Design review of an antibody Fv against a MarR-type protein

The target was an HTH marR-type domain-containing protein from Actinomycetes, possibly a single domain of it: MWRMDGVRLLRLGKRLTELGRDVVADPSSGTLTPGEIAVIADVFKHPGSSVQDIRARTGFVQSHVSTSVQRLRERGLLRATPDPADGRRTLLELTDRARRAVRERATRPAEQAVSAALPDPAQARRVVELLDELAEHLLP

The starting binder was an antibody Fv: VH: EVQLVQSGAEVKKPGESLRISCKGSGYRFILYFISWVRQMPGKGLEWMGRIYPFDSLINYSPSFQGHVTLSADKSISTAYLQWSSLKASDTAIYYCARQDQDEGFALDSWGQGTLVTVSS VL: DIQMTQSPSSLSASVGDRVTITCRASQSIGDDLNWYQQKPGKAPKLLIYAATKLQSGVPSRFSGRLSGTDFTLTISSLQPEDFATYYCQQVYGYLSTFGQGTKVEIK

This is the structural model for those sequences.
């Protein structure tokens, strides 16, 4: 039986990161930029945000946020509405397409990727169970 | 109820300008795209483009970019499709349709259509 | 650009028949596909949105299905009022395209 040491822990961590990237990868869609992903994630948590609100929370400069918002609107992932309190101010929210995509990605099961990476694919469920146990201890 | 009422049929000569209208009622006009769809005699449906009346965000089909102009007057809940110089090949029925942003981006309400006849 | 290949271009069927119409997308579009019915001299009418969801007021004999880039509209038991032309529409981005249409005629 192998004993866990620091080098093996680092190697395991790297391997887990690779598997996670495979699970969340979106190979079939046009690529969203990091700024666009950040805007989607921010507006998912804070519906009805202005560009200024998004900039303040994400840390991107205003021109970058505005460009990302425009591209996301063109793709049908954000919509603009007038602020009820100030009709000149634009508020942003995710479209149903975007909300569904966020939920699907967030709930995508890891078992298929784990199964593909194992010498014995039948062990995938057991390995995912062990990862769930580790996550209970190591994640906040 | 949601309604889109289009302006009446037009008979024009090549080279003339034209603007046809689509007036929406029964919903908050500025919060939905208005798409325009062409149907040439005996042919299928062709998506021409759309406009978001709140801030005039416009997308054109590449086939129609530069050939037509979309606009809207949100104060009277009206969208417009305009040609600066009509061609005989512009003879068609033109529909406006409201495009939902949440339920499949569907064209869920359609105008009755405007027949445009361009002949010399 | 995303091409939508709709087949057949026309078909003849009898009342009570099961009818299937297919659209194929040139790339993955998820469920971003809608189906419309158009009768002669009338505006199109939305039948199915998001590939599979039935629009309010549309009879349950209409159904939509997707597999990869293949989309089907099925009429389980054709009725006299279903003789019309049917169109699919992709809505995967800001540029939309319609299929060529399928005319369903009485045999």
């Amino acid at each position: 039986m192998w004993r866990m040491d620091g080098v093996r822990l680092l190697r395991l961590g790297k391997r887990l990161t690779e598997l996670g990237r495979d699970v969340v990868a979106d190979p079939s869609s046009g690529t969203l930029t990091p700024g666009e992903i950040a805007v989607i994630a921010d507006v998912f948590k804070h519906p009805g945000s202005s560009v200024q609100d998004i900039r303040a929370r994400t840390g991107f400069v205003q021109s970058h946020v505005s460009t990302s918002v425009q591209r996301l609107r063109e793709r049908g992932l954000l919509r603009a509405t007038p602020d009820p309190a100030d009709g000149r101010r634009t508020l942003l929210e995710l479209t149903d397409r975007a909300r569904r995509a966020v939920r699907e990605r967030a709930t995508r099961p890891a078992e298929q990727a784990v199964s593909a990476a194992l010498p014995d694919p039948a062990q995938a469920r057991r390995v995912v169970e062990l990862l769930d146990e580790l996550a209970e201890h190591l994640l906040p | 109820e949601v309604q889109l009422v289009q302006s009446g049929a037009e008979v024009k000569k090549p080279g003339e300008s034209l603007r046809i209208s689509c007036k929406g009622s029964g919903y908050r006009f500025i919060l939905y795209f208005i798409s325009w769809v062409r149907q040439m005699p005996g042919k299928g449906l062709e998506w021409m483009g759309r406009i978001y009346p709140f801030d005039s965000l416009i997308n054109y089909s590449p086939s129609f970019q530069g050939h037509v102009t979309l606009s809207a007057d949100k104060s009277i809940s009206t969208a417009y499709l305009q040609w600066s110089s009509l061609k005989a090949s512009d003879t068609a029925i033109y529909y406006c349709a409201r495009q939902d942003q949440d339920e499949g981006f569907a064209l869920d309400s359609w105008g009755q259509g405007t027949l445009v006849t361009v002949s010399s | 650009d995303i091409q939508m290949t709709q087949s057949p271009s026309s078909l003849s069927a009898s009342v009570g028949d099961r009818v299937t119409i297919t659209c194929r997308a040139s790339q993955s579009i998820g469920d971003d596909l809608n189906w419309y019915q158009q009768k002669p001299g009338k505006a199109p009418k939305l039948l199915i949105y998001a590939a599979t969801k039935l629009q309010s007021g549309v009879p349950s004999r209409f159904s939509g299905r997707l597999s990869g880039t293949d989309f089907t509209l099925t009429i389980s038991s054709l009725q006299p009022e279903d003789f019309a032309t049917y169109y699919c529409q992709q809505v995967y981005g800001y540029l939309s395209t319609f299929g060529q249409g399928t005319k369903v005629e009485i045999k």

Numbering is sequential along each chain, and binder residues are labeled VH or VL. All structures and outcomes here were computed, so each is a prediction and none a measurement.

The site spanned two helical stretches and a neighboring strand. On the strand, VH Leu31, Tyr52 and Phe54 covered target Ala80 to Pro82, while VH Gln101 and Asp102 met target Arg79. On one helical stretch, VH Asp55 and Leu57 engaged target Arg73, and VL Tyr94 lay against target Glu74. On the other, VL Asp32 paired with target Arg97. VH Phe105 sat between them, touching target Gly76, Thr95 and Arg97. Each trial mutated the best design so far, called the working design.

Trial 1 changed VH Phe54 to Val in CDR-H2, where the ring had rested on target Ala80, Thr81, Pro82 and Thr90. The variant showed reduced predicted binding and was dropped. It could not be placed reliably on the target, so its contacts were unknown. Valine is hydrophobic but short and branched near the backbone, and it probably could not reach across this patch.

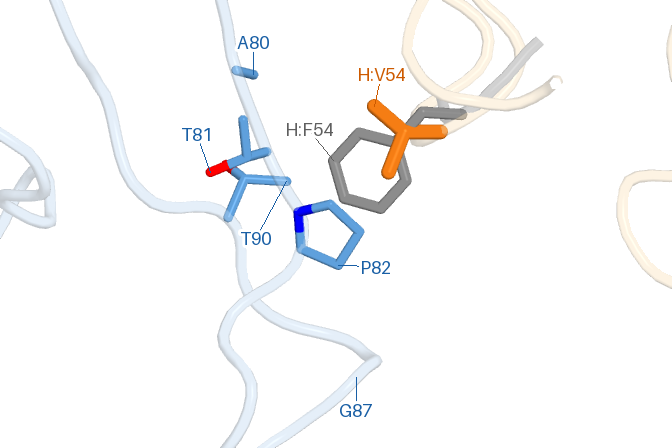
VH Phe54 to Val, with the old side chain in gray, the new one in orange, and target Ala80, Thr81, Pro82, Gly87 and Thr90 in blue. These views use one predicted model apiece and draw its polar contacts as dashes; the description keeps to bonds found in a majority of the models.

Trial 2 changed VH Asp100 to Asn, at a CDR-H3 position with no consistent target contact. The prediction was improved binding, and the variant became the working design. The asparagine made no lasting contact either, and nearby VH Asp102 lost its packing and hydrogen bond with target Asp96, so the contacts did not explain the gain. Removing the charge may have altered the loop's preferred shape.

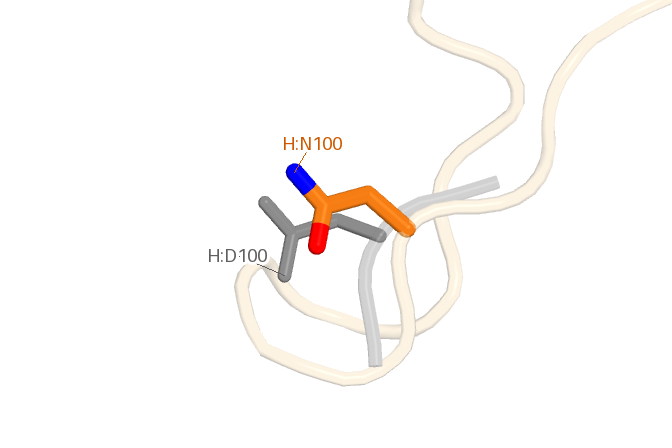
VH Asp100 to Asn, with no target residue near enough to be drawn.

Trial 3 combined VH Leu57 to Glu in CDR-H2 with VH Phe105 to Val in CDR-H3. The leucine had leaned on target Arg73, and the phenylalanine on target Gly76 and Arg97. Introduced together, the mutations severely compromised predicted affinity, and neither was kept. No dependable pose emerged. Glutamate might have paired with the target's Arg73, but any such benefit was apparently outweighed, perhaps by lost hydrophobic packing. The two effects could not be separated.

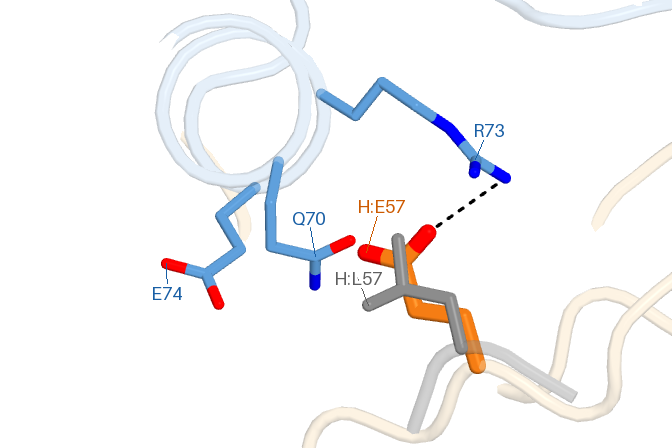
VH Leu57 to Glu beside target Gln70, Arg73 and Glu74.

Trial 4 paired VH Phe54 to Met with VL Tyr92 to Asp in CDR-L3. The phenylalanine had covered the strand patch around target Pro82, while the tyrosine had only grazed target Arg97. This variant was expected to bind worse and was set aside. Methionine touched the same target residues as the ring had, and aspartate found no stable partner. The cost could have come from methionine's flexibility, from losing the tyrosine's bulk, or from both.

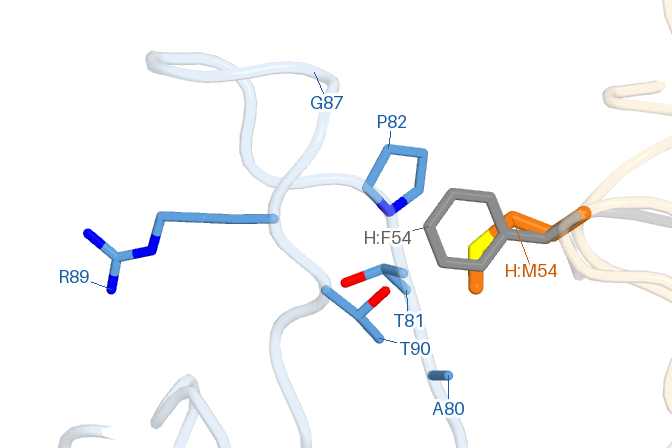
VH Phe54 to Met among target Ala80, Thr81, Pro82 and Thr90.

Trial 5 changed VH Tyr52 to Leu and VH Phe105 to Leu. The tyrosine, in CDR-H2, had lain against target Ala80 and hydrogen-bonded to its backbone, and the phenylalanine had touched target Gly76 and Arg97. When both mutations entered the working design, modeled binding declined steeply, and the pair was rejected. The complex was too uncertain to read. A leucine side chain cannot make the tyrosine's hydrogen bond, which offered one plausible cause, though this trial isolated neither mutation.

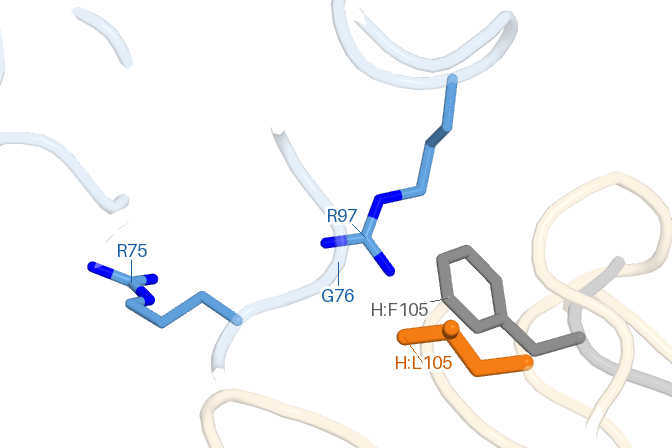
VH Phe105 to Leu near target Arg75, Gly76 and Arg97.

Trial 6 changed VH Leu31 to Glu in CDR-H1, along with VH Phe54 to Asp. Both old residues had contacted target Thr81 and Pro82, with the ring also reaching target Ala80 and Thr90. The computed comparison gave a large advantage to the working design, which stayed in place. The variant had no trustworthy pose. Carboxylates are costly to strip of water, and this uncharged patch probably offered little in return, although each mutation's share was unknown.

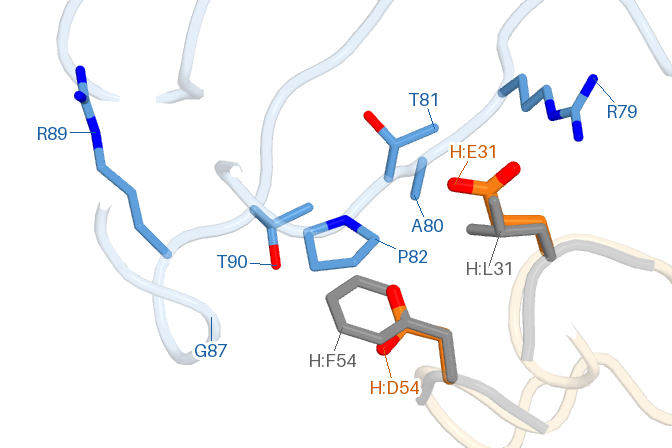
VH Phe54 to Asp and VH Leu31 to Glu, laid onto the earlier design's pose, near target Arg79, Ala80, Thr81, Pro82 and Thr90.

Trial 7 changed VL Ala50 to Glu in CDR-L2, where the alanine had made no regular contact. The variant showed greatly improved predicted binding and became the working design. The glutamate lay against target Arg97 and formed salt bridges with target Arg97 and Arg100, suggesting that a long acidic side chain suited this basic stretch of helix.

The pose also shifted. VH Asn59 gained a hydrogen bond to target Glu74, and VH Gln101 settled against target Gly76 and Thr95. Meanwhile, VH Phe105 left target Arg97, and backbone hydrogen bonds were lost from VL Val91 to target Arg97 and from VL Tyr94 to target Glu74. The gain may have reflected this rearrangement as well as the new charge pairing.

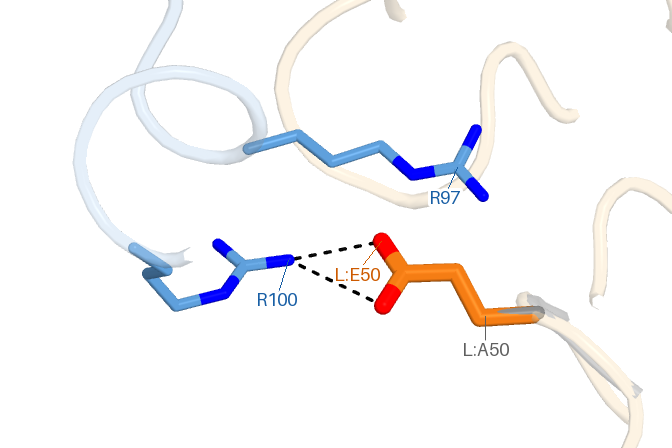
VL Ala50 to Glu with target Arg97 and Arg100, the old binder laid onto the new pose.

Trial 8 changed VH Phe54 to Leu, with the ring still seated on target Ala80, Thr81, Pro82 and Thr90. The model indicated essentially unaltered binding, so phenylalanine stayed. Leucine kept all of those contacts. At least in this pose, the patch seemed to need a hydrophobic side chain of suitable reach and shape, but not necessarily an aromatic one.

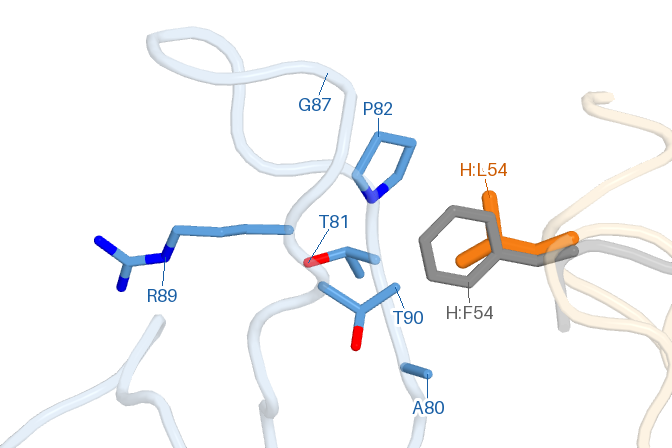
VH Phe54 to Leu among target Ala80, Thr81, Pro82 and Thr90.

Trial 9 combined VH Phe105 to Leu with VL Tyr94 to Arg in CDR-L3. The phenylalanine by then lay on target Arg75 and Gly76, and the tyrosine on target Glu74. Introduced into the binder, the pair improved predicted affinity, and both were carried forward. Each new residue kept its predecessor's contacts. Arginine may have complemented the charge of target Glu74, although no salt bridge appeared, or leucine may have fitted better. Neither could be credited alone. The result also cast suspicion on VH Tyr52 to Leu in trial 5, though the pose had since moved.

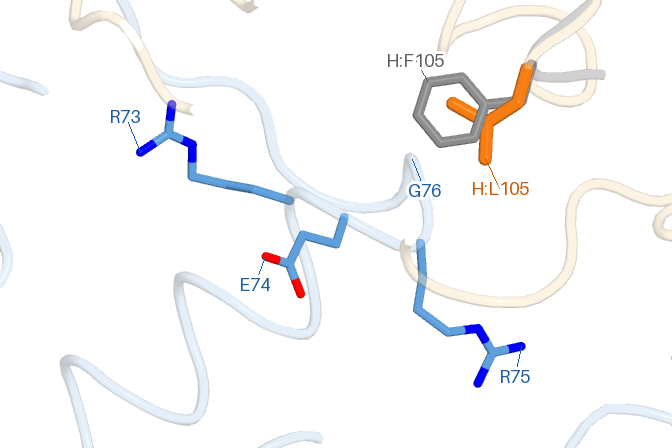
VH Phe105 to Leu beside target Arg73, Glu74, Arg75 and Gly76.

Trial 10 changed VL Asp32 to Asn in CDR-L1, where the aspartate had formed salt bridges with target Arg75 and Arg97. The variant was predicted to bind about equally and was not adopted. Asparagine hydrogen-bonded to target Arg97, VH Asn59 gained packing against target Glu74, and VH Gln101 lost its hydrogen bond to target Arg79. A neutral polar group appeared sufficient here, perhaps because VL Glu50 already supplied a countercharge for target Arg97.

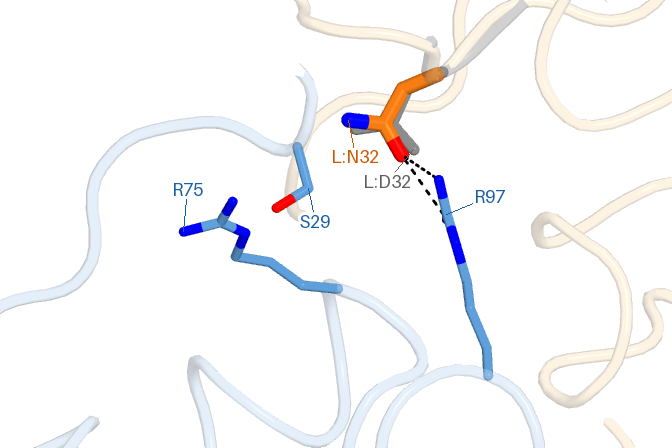
VL Asp32 to Asn near target Ser29, Arg75 and Arg97.

Trial 11 changed VH Leu105 to Val and VL Arg94 to Lys. The leucine had rested on target Arg75 and Gly76, and the arginine on target Glu74. When these mutations were introduced, predicted binding declined, and the working design stood. Lysine still touched target Glu74, but valine only skimmed target Arg75, Gly76 and Arg97. VH Leu31 and Gln101 lost their hydrogen bonds to target Arg79, and the glutamine also left target Thr95. Valine's shorter reach seemed the likelier cause, though lysine could have contributed.

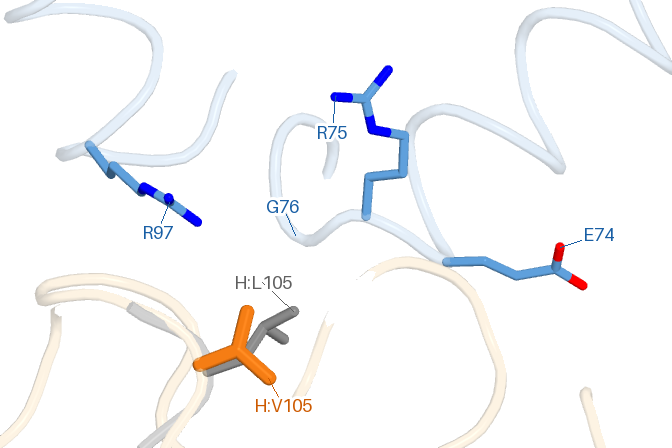
VH Leu105 to Val near target Glu74, Arg75, Gly76 and Arg97.

Trial 12 changed VL Lys53 to Ser in CDR-L2, where the lysine had sat close to the similarly charged target Arg100. Against the working design, computed binding was a tie, and lysine remained. Serine made no persistent contact. Any repulsion it relieved was probably weak, perhaps screened by solvent or offset by VL Glu50.

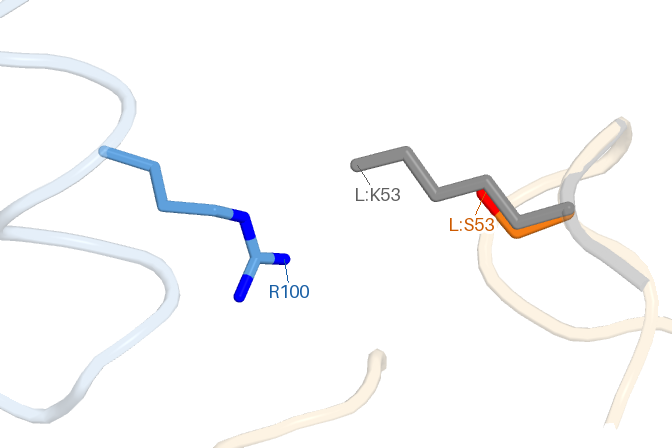
VL Lys53 to Ser beside target Arg100.

Trial 13 changed VH Arg28 to Ile in CDR-H1, where the arginine had just brushed target Pro82. The variant showed roughly unchanged predicted binding and was not kept. Isoleucine did not engage the target, as might be expected at the rim of the site. Elsewhere, VL Gly30 and Asp31 gained backbone hydrogen bonds with the backbone of target Ser28, without evident benefit.

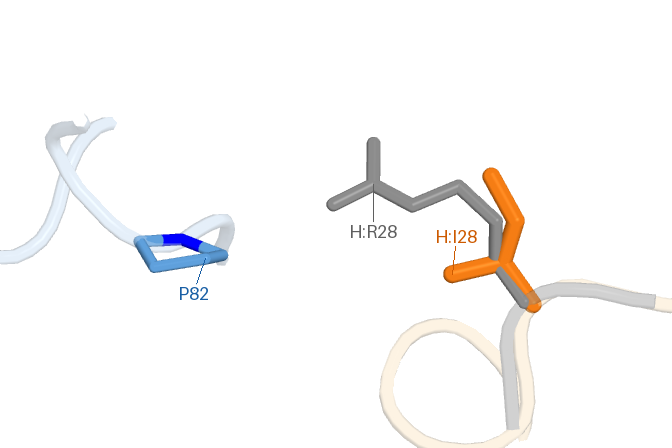
VH Arg28 to Ile near target Pro82.

Trial 14 returned VH Asn100 to Asp and changed VL Arg94 to Phe. The asparagine had made glancing contact with target Arg79, and the arginine had lain on target Glu74. The prediction was heavily impaired binding, and both mutations were discarded. Phenylalanine still touched target Glu74, while aspartate had no firm contact. VH Leu31 and Gln101 lost their hydrogen bonds to target Arg79, and the glutamine left target Gly76, although VL Tyr92 gained a hydrogen bond to the backbone of target Gly30. Undoing trial 2 probably contributed, and replacing a positive group with a nonpolar ring beside a glutamate may have added to the loss.

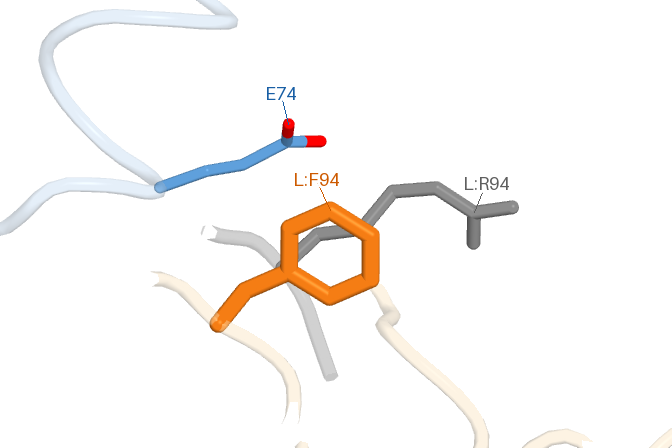
VL Arg94 to Phe beside target Glu74.

Trial 15 paired VH Leu57 to Tyr with VL Arg94 to Lys. The leucine had contacted target Gln70 and Arg73, and the arginine target Glu74. Introduced together, they left predicted affinity about the same, and the working design was retained. Tyrosine hydrogen-bonded to target Gln70 and Glu74 and packed against the latter, which lysine also touched. VH Asn59 lost its own hydrogen bond to target Glu74, so gains and losses may have canceled. The apparent tolerance of lysine pointed again toward valine as the problem in trial 11.

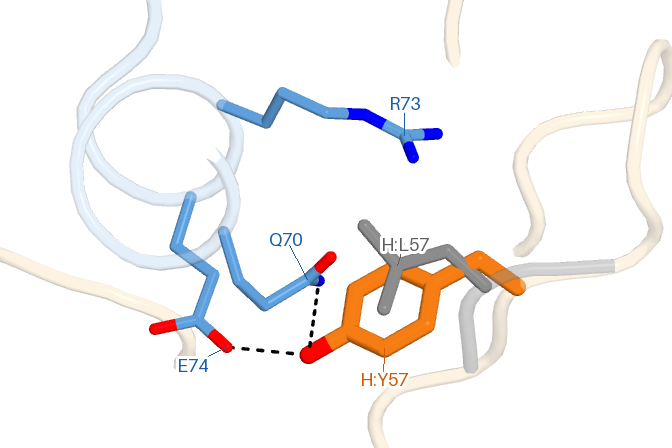
VH Leu57 to Tyr beside target Gln70, Arg73 and Glu74.

The best design overall came from trial 9 and carried VH Asp100 to Asn, VH Phe105 to Leu, VL Ala50 to Glu and VL Tyr94 to Arg. It was predicted to bind far better than the start, and its interface was modeled with confidence.

Its sequence was: VH: EVQLVQSGAEVKKPGESLRISCKGSGYRFILYFISWVRQMPGKGLEWMGRIYPFDSLINYSPSFQGHVTLSADKSISTAYLQWSSLKASDTAIYYCARQNQDEGLALDSWGQGTLVTVSS VL: DIQMTQSPSSLSASVGDRVTITCRASQSIGDDLNWYQQKPGKAPKLLIYEATKLQSGVPSRFSGRLSGTDFTLTISSLQPEDFATYYCQQVYGRLSTFGQGTKVEIK

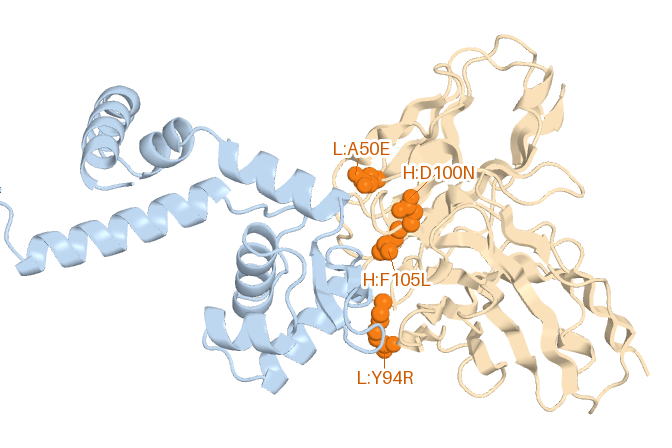
The whole final complex, with the target in pale blue, the binder in pale orange, and side chains that differ from the start as orange spheres.

The predictions favored a binder that brought acidic groups to the target's arginines and hydrophobic groups to its strand patch. The clearest gain came from VL Glu50 facing target Arg97 and Arg100. VL Asp31 and Asp32 also paired with target Arg97, though asparagine served equally at VL 32. VH Asp55 and Asp102 paired with target Arg73 and Arg79, respectively, but were never varied. On the strand, the models favored phenylalanine or leucine at VH 54, flanked by VH Leu31 and Tyr52. They also preferred asparagine to aspartate at VH 100 and, as a pair, leucine at VH 105 with arginine at VL 94 beside target Glu74. VH 28 and VL 53 tolerated the mutations tried.

The predictions argued against valine at VH 54. On evidence from paired mutations only, they also discouraged acids at VH 31, 54 and 57 or VL 92, methionine at VH 54, leucine at VH 52, valine at VH 105 and phenylalanine at VL 94. Added negative charge was favored where it reached target arginines without replacing a residue that already packed against the target.